The binder covers a patch on the C-terminal sensor domain of a DeoR-like transcriptional repressor: the exposed face of a glutamate-rich helix, the loop that follows it, and neighbouring segments that mix hydrophobic and polar side chains. The binder is an antibody Fv, numbered sequentially along each chain. All structures and binding effects here come from calculation, and none is measured.

Target: MGPVADQAIAALHFDLLFLGVHGISVEAGLSTPNLAEAETNRRLVQSARRVVVVADHTKWGTVGLSSFASLGQVDTLVTDSGLPQEARAEVSEHLRRLVVAGEPAEL

Starting Fv: VH: QVQLQQPGTDLVKPGASVKLSCKASGYDEEDRLMHWVKQRPGQGLEWIGNIDLETGYTNQNEKFKNKATLTVDKSSSTAYMHLSSLTSEDSAVYYCAIMKYGLRYWGQGTTLTVSS VL: DIVMTQSQKFMSTSVGDRVSVTCKASQNVNDFLAWYQQKPGQSPKALIYSANKRESGVPDRFTGSGSGTDFTLTISDVQSEDLTEYFCEQTIRRPYTFGGGTKLEIK

Predicted structure:
Amino acid sequence: MGPVADQAIAALHFDLLFLGVHGISVEAGLSTPNLAEAETNRRLVQSARRVVVVADHTKWGTVGLSSFASLGQVDTLVTDSGLPQEARAEVSEHLRRLVVAGEPAEL
Amino acid sequence: QVQLQQPGTDLVKPGASVKLSCKASGYDEEDRLMHWVKQRPGQGLEWIGNIDLETGYTNQNEKFKNKATLTVDKSSSTAYMHLSSLTSEDSAVYYCAIMKYGLRYWGQGTTLTVSS
Amino acid sequence: DIVMTQSQKFMSTSVGDRVSVTCKASQNVNDFLAWYQQKPGQSPKALIYSANKRESGVPDRFTGSGSGTDFTLTISDVQSEDLTEYFCEQTIRRPYTFGGGTKLEIK
Repeated sequence: MGPVADQAIAALHFDLLFLGVHGISVEAGLSTPNLAEAETNRRLVQSARRVVVVADHTKWGTVGLSSFASLGQVDTLVTDSGLPQEARAEVSEHLRRLVVAGEPAEL
Repeated sequence: QVQLQQPGTDLVKPGASVKLSCKASGYDEEDRLMHWVKQRPGQGLEWIGNIDLETGYTNQNEKFKNKATLTVDKSSSTAYMHLSSLTSEDSAVYYCAIMKYGLRYWGQGTTLTVSS
Repeated sequence: DIVMTQSQKFMSTSVGDRVSVTCKASQNVNDFLAWYQQKPGQSPKALIYSANKRESGVPDRFTGSGSGTDFTLTISDVQSEDLTEYFCEQTIRRPYTFGGGTKLEIK
């Protein structure tokens, strides 16, 4: 992304952003191993009203090279049923919404 | 809209136990963590713990580990906090709250008085 | 435990003024900082979450700022109903902890 593209993104306002990440954790927030991707994602998140992160359960607690957003900027995590109960509680304490795909209706 | 109903007062004797209730309605699947908070005059607010209203899973402040037990009756959507071995230090207003990270809903609080 | 310090227990102000309430965390809490208002005889009311995001229905004269360890709640154009008590809370790590409170009083 060049300076012109970054300036164009900064002038925009999004209602809803869906974002895949390499890592998500309470302390490091959203992270990626790619510095250029981190800068672009940072600007997209800053321009969005609501951010929905889509990531499998293995990304919870994973930290990539560069953090680009805090968890306070994330509305929803969509993940899979492999997320253990303690981690689900931790997510629910720090994010507005947790969606666990493939979860049986009753446990 | 979330509504949390708590009894206004409770009076108990030292050494006794009490079970404080909080009846919840209008909460969503994602807003089902209920928190308990203690407030003493001059001591501010203290987080006691939380409970998942659907699964009963709890997390507690270690300070209250042997004082408070959190439970839920799913059929009535009522959370309970059992306080044991009461002393004057336990006299306080106890709040329940359902916390969204963007919206917070508080009960009106129960004033517990521990008096001989 | 993370200690949250509101160094001024009382602050004097006048209707129409601008006032800033400060909160300091003993450890980095990123942006996991909430502000509450509490009127006498009432339960706390949430004002700010994620350090600078206003709760729904909160007047825009309330502004949160800061990150890490130093946080500020600013009230511009103070109204008579604003002359009450304010608490900060960190929400990054259990046990979640509150500041000791700052009461705004008429000058």

At the start, the heavy chain lies along the target helix from Q85 to E93 and reaches R96 and R97 beyond it. The light chain covers target V26, E27, S70, L71 and H94, and both chains meet at E93. Each mutant is made from, and compared with, the template, meaning the best design so far.

## Mutant 1: heavy-chain Y57K

Y57K in CDR-H2 leaves computed binding about the same. The tyrosine rests against target Q85 and A89, whereas the flexible lysine finds no lasting partner. Heavy-chain E30 also loses its salt bridge to target R97, while light-chain Y49 gains a hydrogen bond to R96. The ring appears dispensable here, and the template is unchanged.

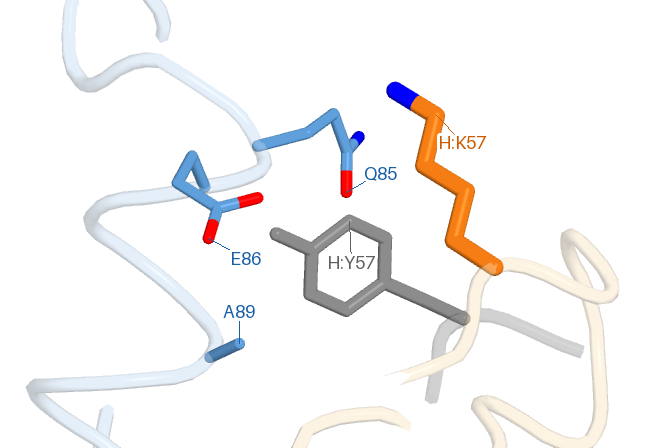
Heavy-chain Y57K beside target Q85, E86 and A89, with the old side chain in gray, the new one in orange and target residues in blue. Dashes in these pictures mark polar contacts in a single prediction; the text goes by what most predictions agree on, which may be fewer bonds.

## Mutant 2: light-chain F32V

F32V in CDR-L1 is predicted to strengthen binding. The phenylalanine presses against target V26, L71 and H94, while valine only grazes V26 and H94. Across the interface, heavy-chain R32 gains a hydrogen bond to target Q85 and heavy-chain K100 bonds to S92, though some other contacts lapse. Removing the bulky ring may let the Fv settle better against the helix. This mutant becomes the template.

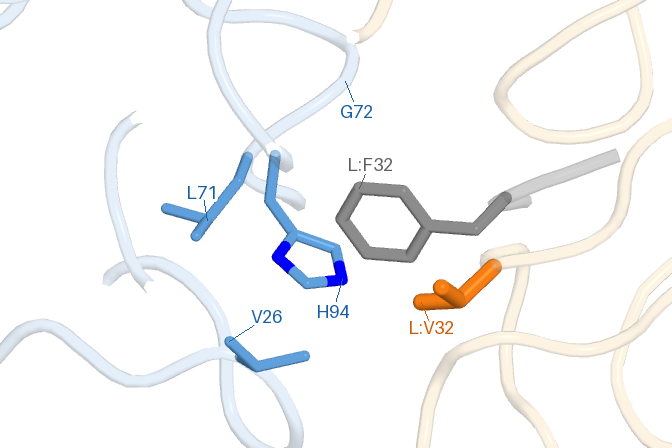
Light-chain F32V with target V26, L71, G72 and H94.

## Mutant 3: heavy-chain M99L

The calculation is indifferent to M99L in CDR-H3. Methionine and leucine are hydrophobic residues of similar size, and each just brushes target E93. The template keeps methionine.

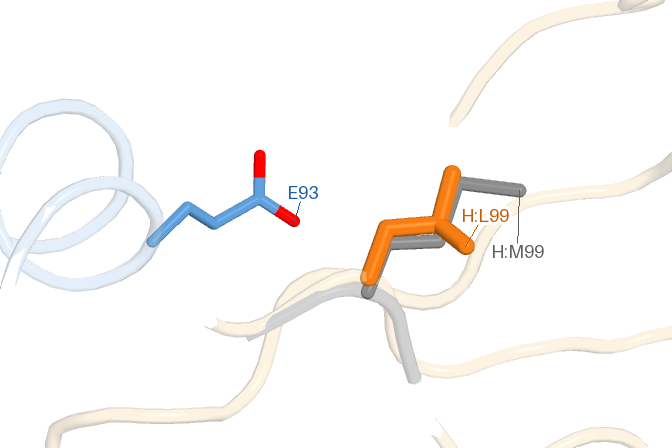
Heavy-chain M99L next to target E93.

## Mutant 4: heavy-chain G102F, light-chain Y96H

Computed binding drops sharply with G102F in CDR-H3 and Y96H in CDR-L3. In the template, the glycine lies at the edge of target R96 and the tyrosine skims E93. The mutant cannot be placed reliably, so its contacts are unknown. A ring might crowd the space that glycine leaves, but the two swaps cannot be separated. Neither is kept.

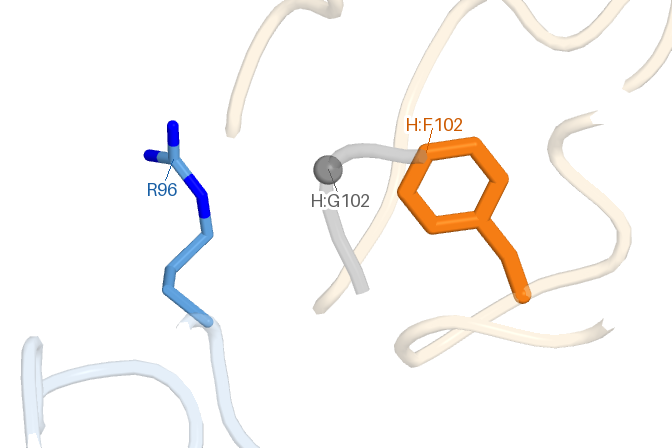
Heavy-chain G102F near target R96, with the mutant laid onto the template's pose.

## Mutant 5: heavy-chain E30T, R32L, Y101R

E30T and R32L in CDR-H1, together with Y101R in CDR-H3, make little difference to predicted binding. The Fv shifts, and R101 hydrogen-bonds to the backbone of target L71, G72 and V74. It keeps the tyrosine's backbone bond to E93 but comes near the positive R96. Meanwhile T30 gives up the glutamate's contacts with target S92 and R97, and L32 loses the bond to Q85. Gains and losses may cancel, and the template stays.

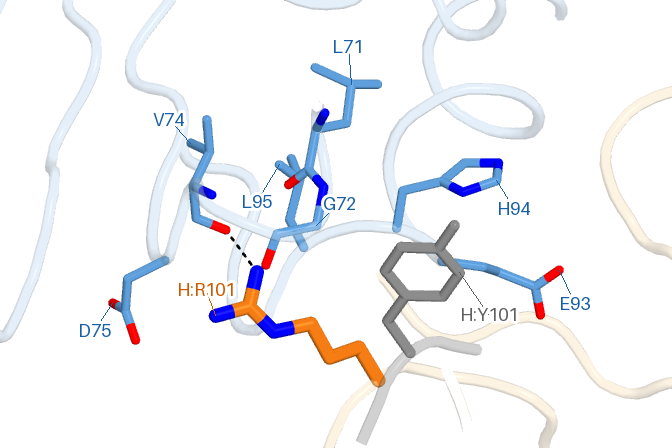
Heavy-chain Y101R among target L71, G72, V74, D75, E93, H94 and L95.

## Mutant 6: light-chain S50D, R94K

S50D in CDR-L2 with R94K in CDR-L3 is disfavored by the calculation. K94 forms a salt bridge with target E90, which the arginine hardly reaches in this template. D50 sits by target G72 without the serine's slight touch on S70, and heavy-chain K100 loses contacts with S92 and E93. An unpaired carboxylate could be costly, though neither swap is tested alone. Both are dropped.

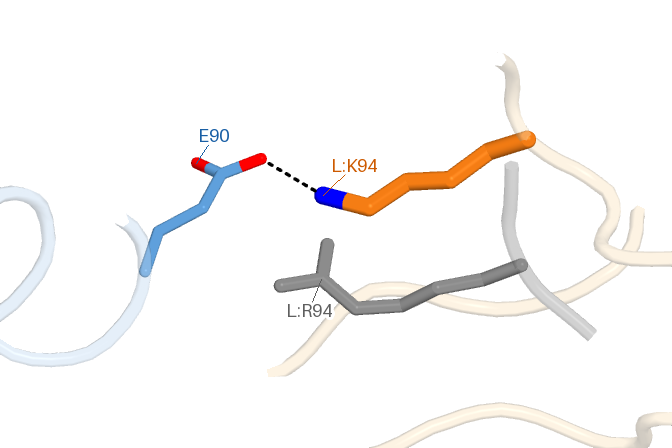
Light-chain R94K facing target E90.

## Mutant 7: heavy-chain D31N, Y101R

Computed binding goes up with D31N in CDR-H1 and Y101R in CDR-H3. The aspartate has no settled contact, but the neutral asparagine lies against target S92 and hydrogen-bonds to its backbone. R101 retains the backbone bond to E93 and stretches along H94, L95 and R96, where tyrosine covers G72 and H94. Heavy-chain K100 loses its bonds to S92. Shedding negative charge plausibly suits this acidic helix, but the gain belongs to the pair, and both swaps enter the template.

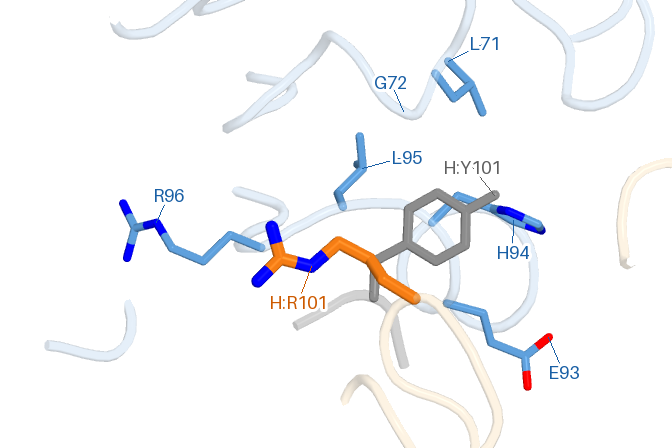
Heavy-chain Y101R with target L71, G72, E93, H94, L95 and R96.

## Mutant 8: heavy-chain R101S, light-chain D31G

R101S in CDR-H3 and D31G in CDR-L1 are predicted to weaken binding greatly. Serine preserves the backbone bond to target E93 but is too short to cover H94, L95 and R96. Glycine cannot make the aspartate's hydrogen bond to target S70. Either loss could matter, and the backbone bond alone seems insufficient to make up for them. The template stands.

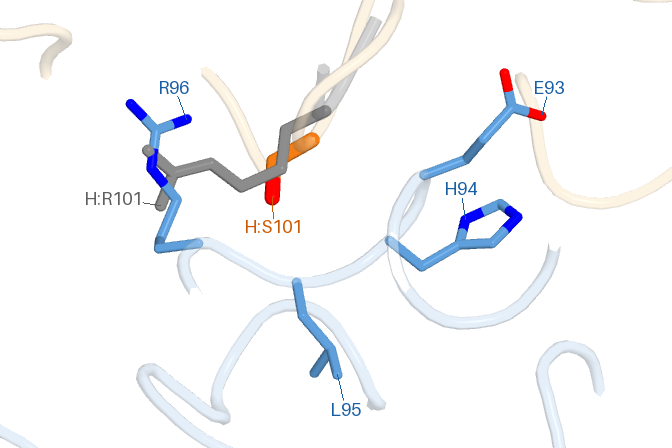
Heavy-chain R101S beside target E93, H94, L95 and R96.

## Mutant 9: heavy-chain G102K, light-chain V32F, R93V

The calculation strongly disfavors G102K in CDR-H3 combined with V32F in CDR-L1 and R93V in CDR-L3. No trustworthy arrangement of the complex emerges. The swaps put a long side chain on a glycine near target E93, restore the ring near H94 that was disfavored earlier, and remove the arginine that pairs with E27. Any of these might contribute, and none is carried forward.

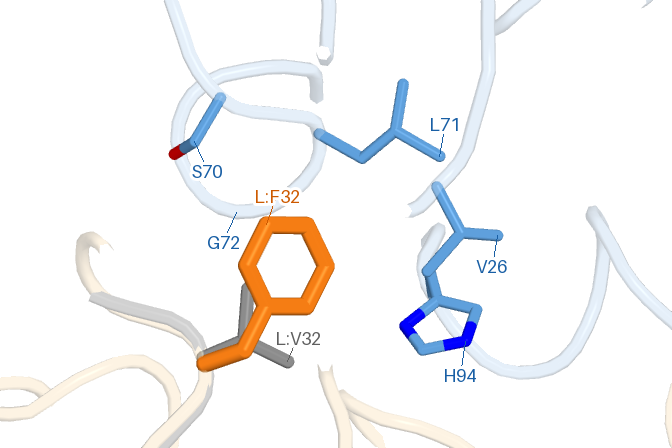
Light-chain V32F near target V26, S70, L71, G72 and H94, with the mutant laid onto the template's pose.

## Mutant 10: light-chain N30R

With N30R in CDR-L1, computed binding holds level. Arginine keeps the asparagine's hydrogen bond to the backbone of target E27 and extends over A28 and S70. The extra contact brings no clear benefit, so the template retains asparagine.

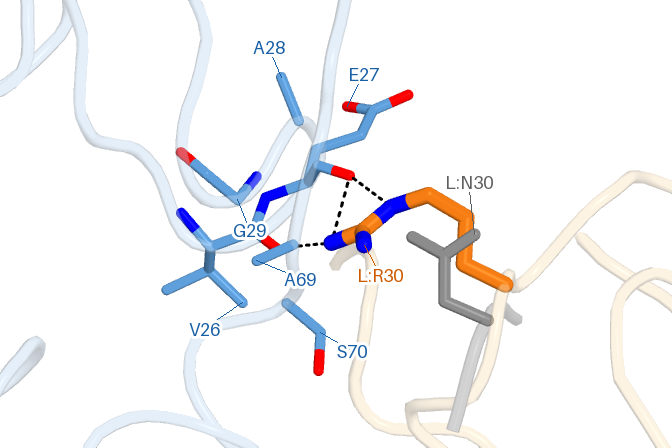
Light-chain N30R with target V26, E27, A28, G29, A69 and S70.

## Mutant 11: heavy-chain R32L, D52L, light-chain N30R

R32L in CDR-H1, D52L in CDR-H2 and N30R in CDR-L1 are together favored by the calculation. D52 scarcely reaches target A89, while L52 nestles against both A89 and Q85. L32 gives up the arginine's hydrogen bond to Q85, but heavy-chain E54 now supplies one, and heavy-chain N31 moves onto R88 and A89. Light-chain R30 holds the E27 backbone, covers A28 and bonds to S67.

Since N30R alone is neutral, the heavy-chain swaps probably contribute, perhaps because leucine suits the methyl group of A89 better than a carboxylate does. No swap is singled out, and all three join the template.

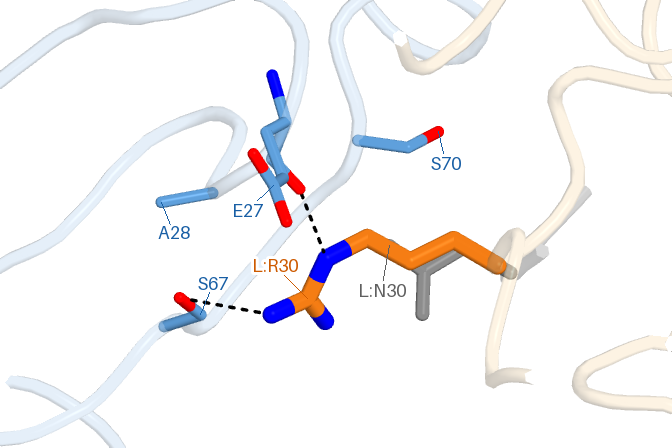
Light-chain N30R with target E27, A28, S67 and S70.

## Mutant 12: light-chain R30E, I92V

Computed binding goes down with R30E in CDR-L1 and I92V in CDR-L3. Glutamate loses the arginine's hydrogen bonds and its contact with target A28, and it brings negative charge close to E27. The smaller V92 still meets target V26 and E27. Charge repulsion is a plausible cause, although the trimmed isoleucine may share the cost. The template is retained.

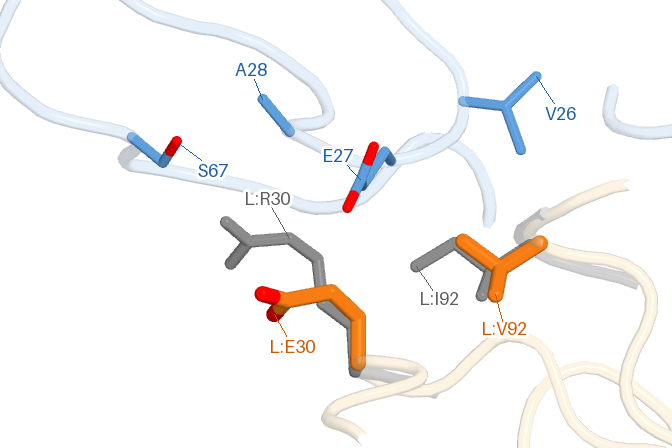
Light-chain I92V and R30E beside target V26, E27, A28 and S67.

## Mutant 13: light-chain V32T

V32T in CDR-L1 has no clear effect on predicted binding. Threonine has nearly the shape of valine, and both make only glancing contact with target H94. Alongside F32V, this suggests that small size matters more than polarity here. Valine stays.

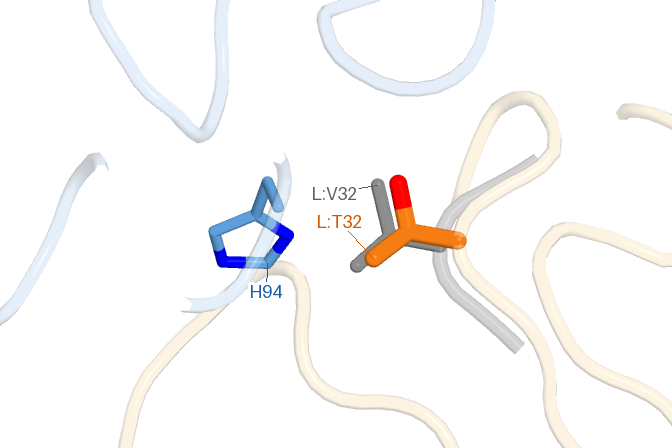
Light-chain V32T next to target H94.

## Mutant 14: heavy-chain L52F, light-chain S50T, I92V

L52F in CDR-H2, S50T in CDR-L2 and I92V in CDR-L3 are predicted to weaken binding as a set. F52 still covers target Q85 and A89, but its heavy-chain neighbours E54 and T55 lose Q85, and N31 loses A89. T50 leans more firmly on target G72, while V92 lets go of V26. The ring may push nearby residues off the helix, though the thinner light-chain contact could also be responsible. The swaps are discarded.

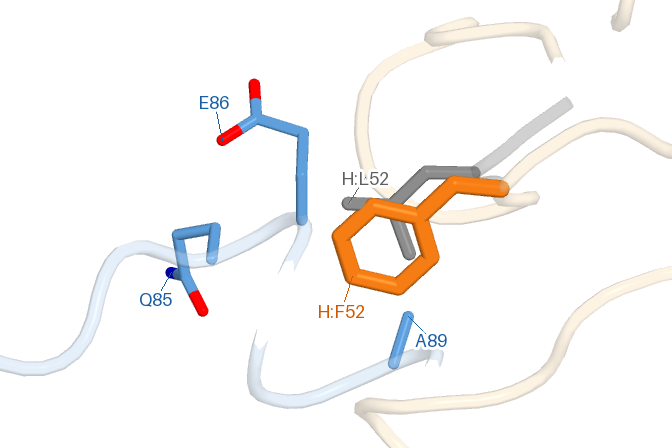
Heavy-chain L52F against target Q85, E86 and A89.

## Mutant 15: light-chain R94M

Computed binding is essentially unmoved by R94M in CDR-L3. The salt bridge to target E90 disappears, and methionine finds nothing in its place. That ion pair seems to add little, perhaps because water competes for both charges. The template keeps arginine.

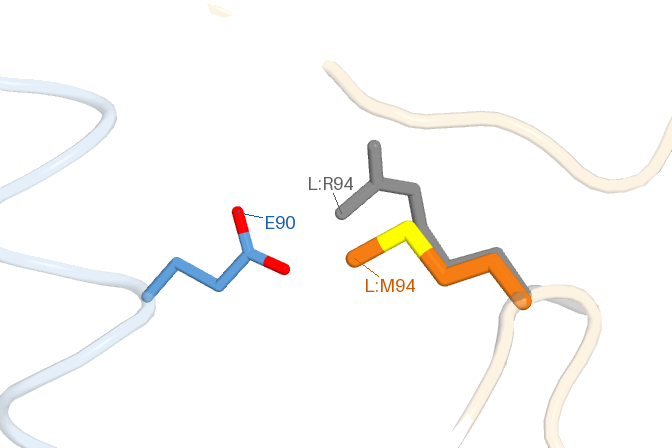
Light-chain R94M near target E90.

## Mutant 16: heavy-chain L52W

L52W in CDR-H2 sends computed binding steeply down. Tryptophan meets target E86 and A89 instead of Q85 and A89. Heavy-chain E54 and T55 again lose Q85, and even the distant heavy-chain R101 comes away from R96. This single swap suggests that the site has room for leucine but that a large ring disturbs the fit. Leucine remains.

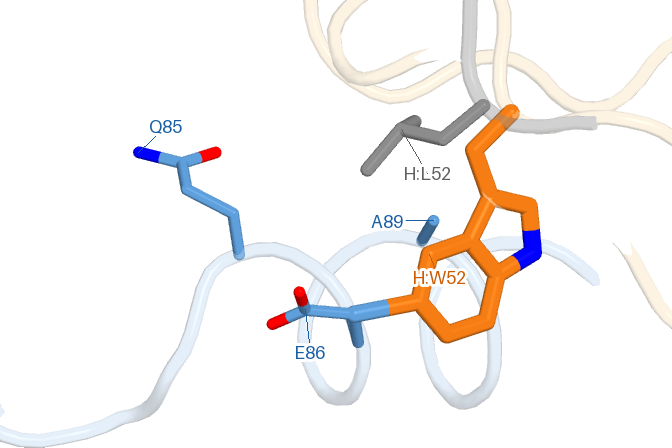
Heavy-chain L52W with target Q85, E86 and A89.

## Mutant 17: heavy-chain L52R, K100S, light-chain I92N

L52R in CDR-H2, K100S in CDR-H3 and I92N in CDR-L3 are heavily disfavored by the calculation. The binding mode is too uncertain to read contacts from. In the template, leucine covers target Q85 and A89, lysine bonds to the S92 backbone and lies along E93, and isoleucine covers V26 and E27. Changing all of them at once may remove too much support, and the template is left as it is.

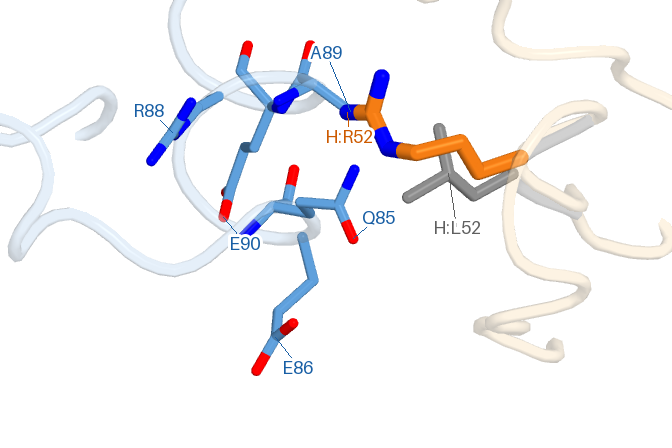
Heavy-chain L52R near target Q85, E86, R88, A89 and E90, with the mutant laid onto the template's pose.

## Mutant 18: heavy-chain N31I, L33V, light-chain I92E

A large fall in computed binding follows N31I and L33V in CDR-H1 with I92E in CDR-L3. The Fv changes position: I31 meets target L98 in place of R88 and A89, and the shorter V33 keeps A89 but loses E93. E92 leaves target V26 and E27, as might be expected of a carboxylate facing a hydrophobic residue and another acid. The individual costs are unresolved, and no swap is kept.

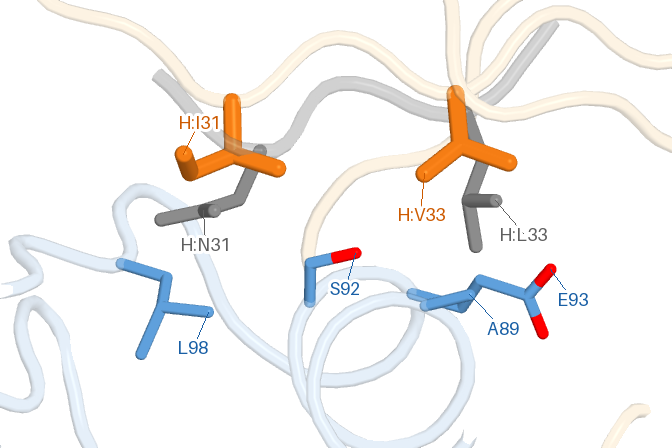
Heavy-chain N31I and L33V with target A89, S92, E93 and L98, the template laid onto the new pose.

## The final design

The best design is mutant 11, which carries heavy-chain D31N, R32L, D52L and Y101R with light-chain N30R and F32V. It is predicted to bind far more strongly than the starting Fv, and its interface is modelled with confidence.

Final Fv: VH: QVQLQQPGTDLVKPGASVKLSCKASGYDEENLLMHWVKQRPGQGLEWIGNILLETGYTNQNEKFKNKATLTVDKSSSTAYMHLSSLTSEDSAVYYCAIMKRGLRYWGQGTTLTVSS VL: DIVMTQSQKFMSTSVGDRVSVTCKASQNVRDVLAWYQQKPGQSPKALIYSANKRESGVPDRFTGSGSGTDFTLTISDVQSEDLTEYFCEQTIRRPYTFGGGTKLEIK

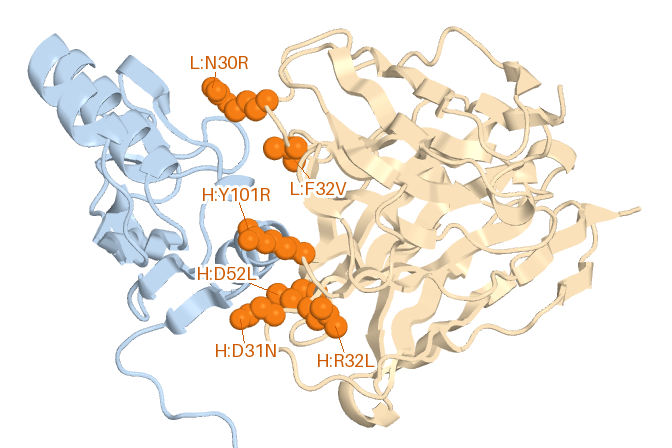
The whole final complex, with the target in pale blue, the binder in pale orange and side chains that differ from the start as orange spheres.

## What this target wants

Along the target helix from Q85 to E93, the predictions favor moderate hydrophobic side chains bordered by polar ones. Heavy-chain L33 and L52 cover A89, with neutral N31 alongside, while E54 hydrogen-bonds to Q85 and H35 to E93. In CDR-H3 they favor long side chains: K100 at target S92 and E93, and R101 spanning H94 to R96 while bonding to the backbone of G72 and V74.

On the light chain, the predictions favor a small residue at position 32, either valine or threonine, near target H94. The preferred designs also keep I92 against V26, D31 bonded to S70, R93 paired with E27, and asparagine or arginine at position 30 to hold the E27 backbone. Heavy-chain 57 and 99 and light-chain 94 tolerate the single swaps tried.

The clearest things to avoid are tryptophan at heavy-chain 52 and phenylalanine at light-chain 32. Combined swaps argue less directly against enlarging heavy-chain G102, shortening heavy-chain K100 or R101, replacing light-chain I92, and adding acidic residues near target E27.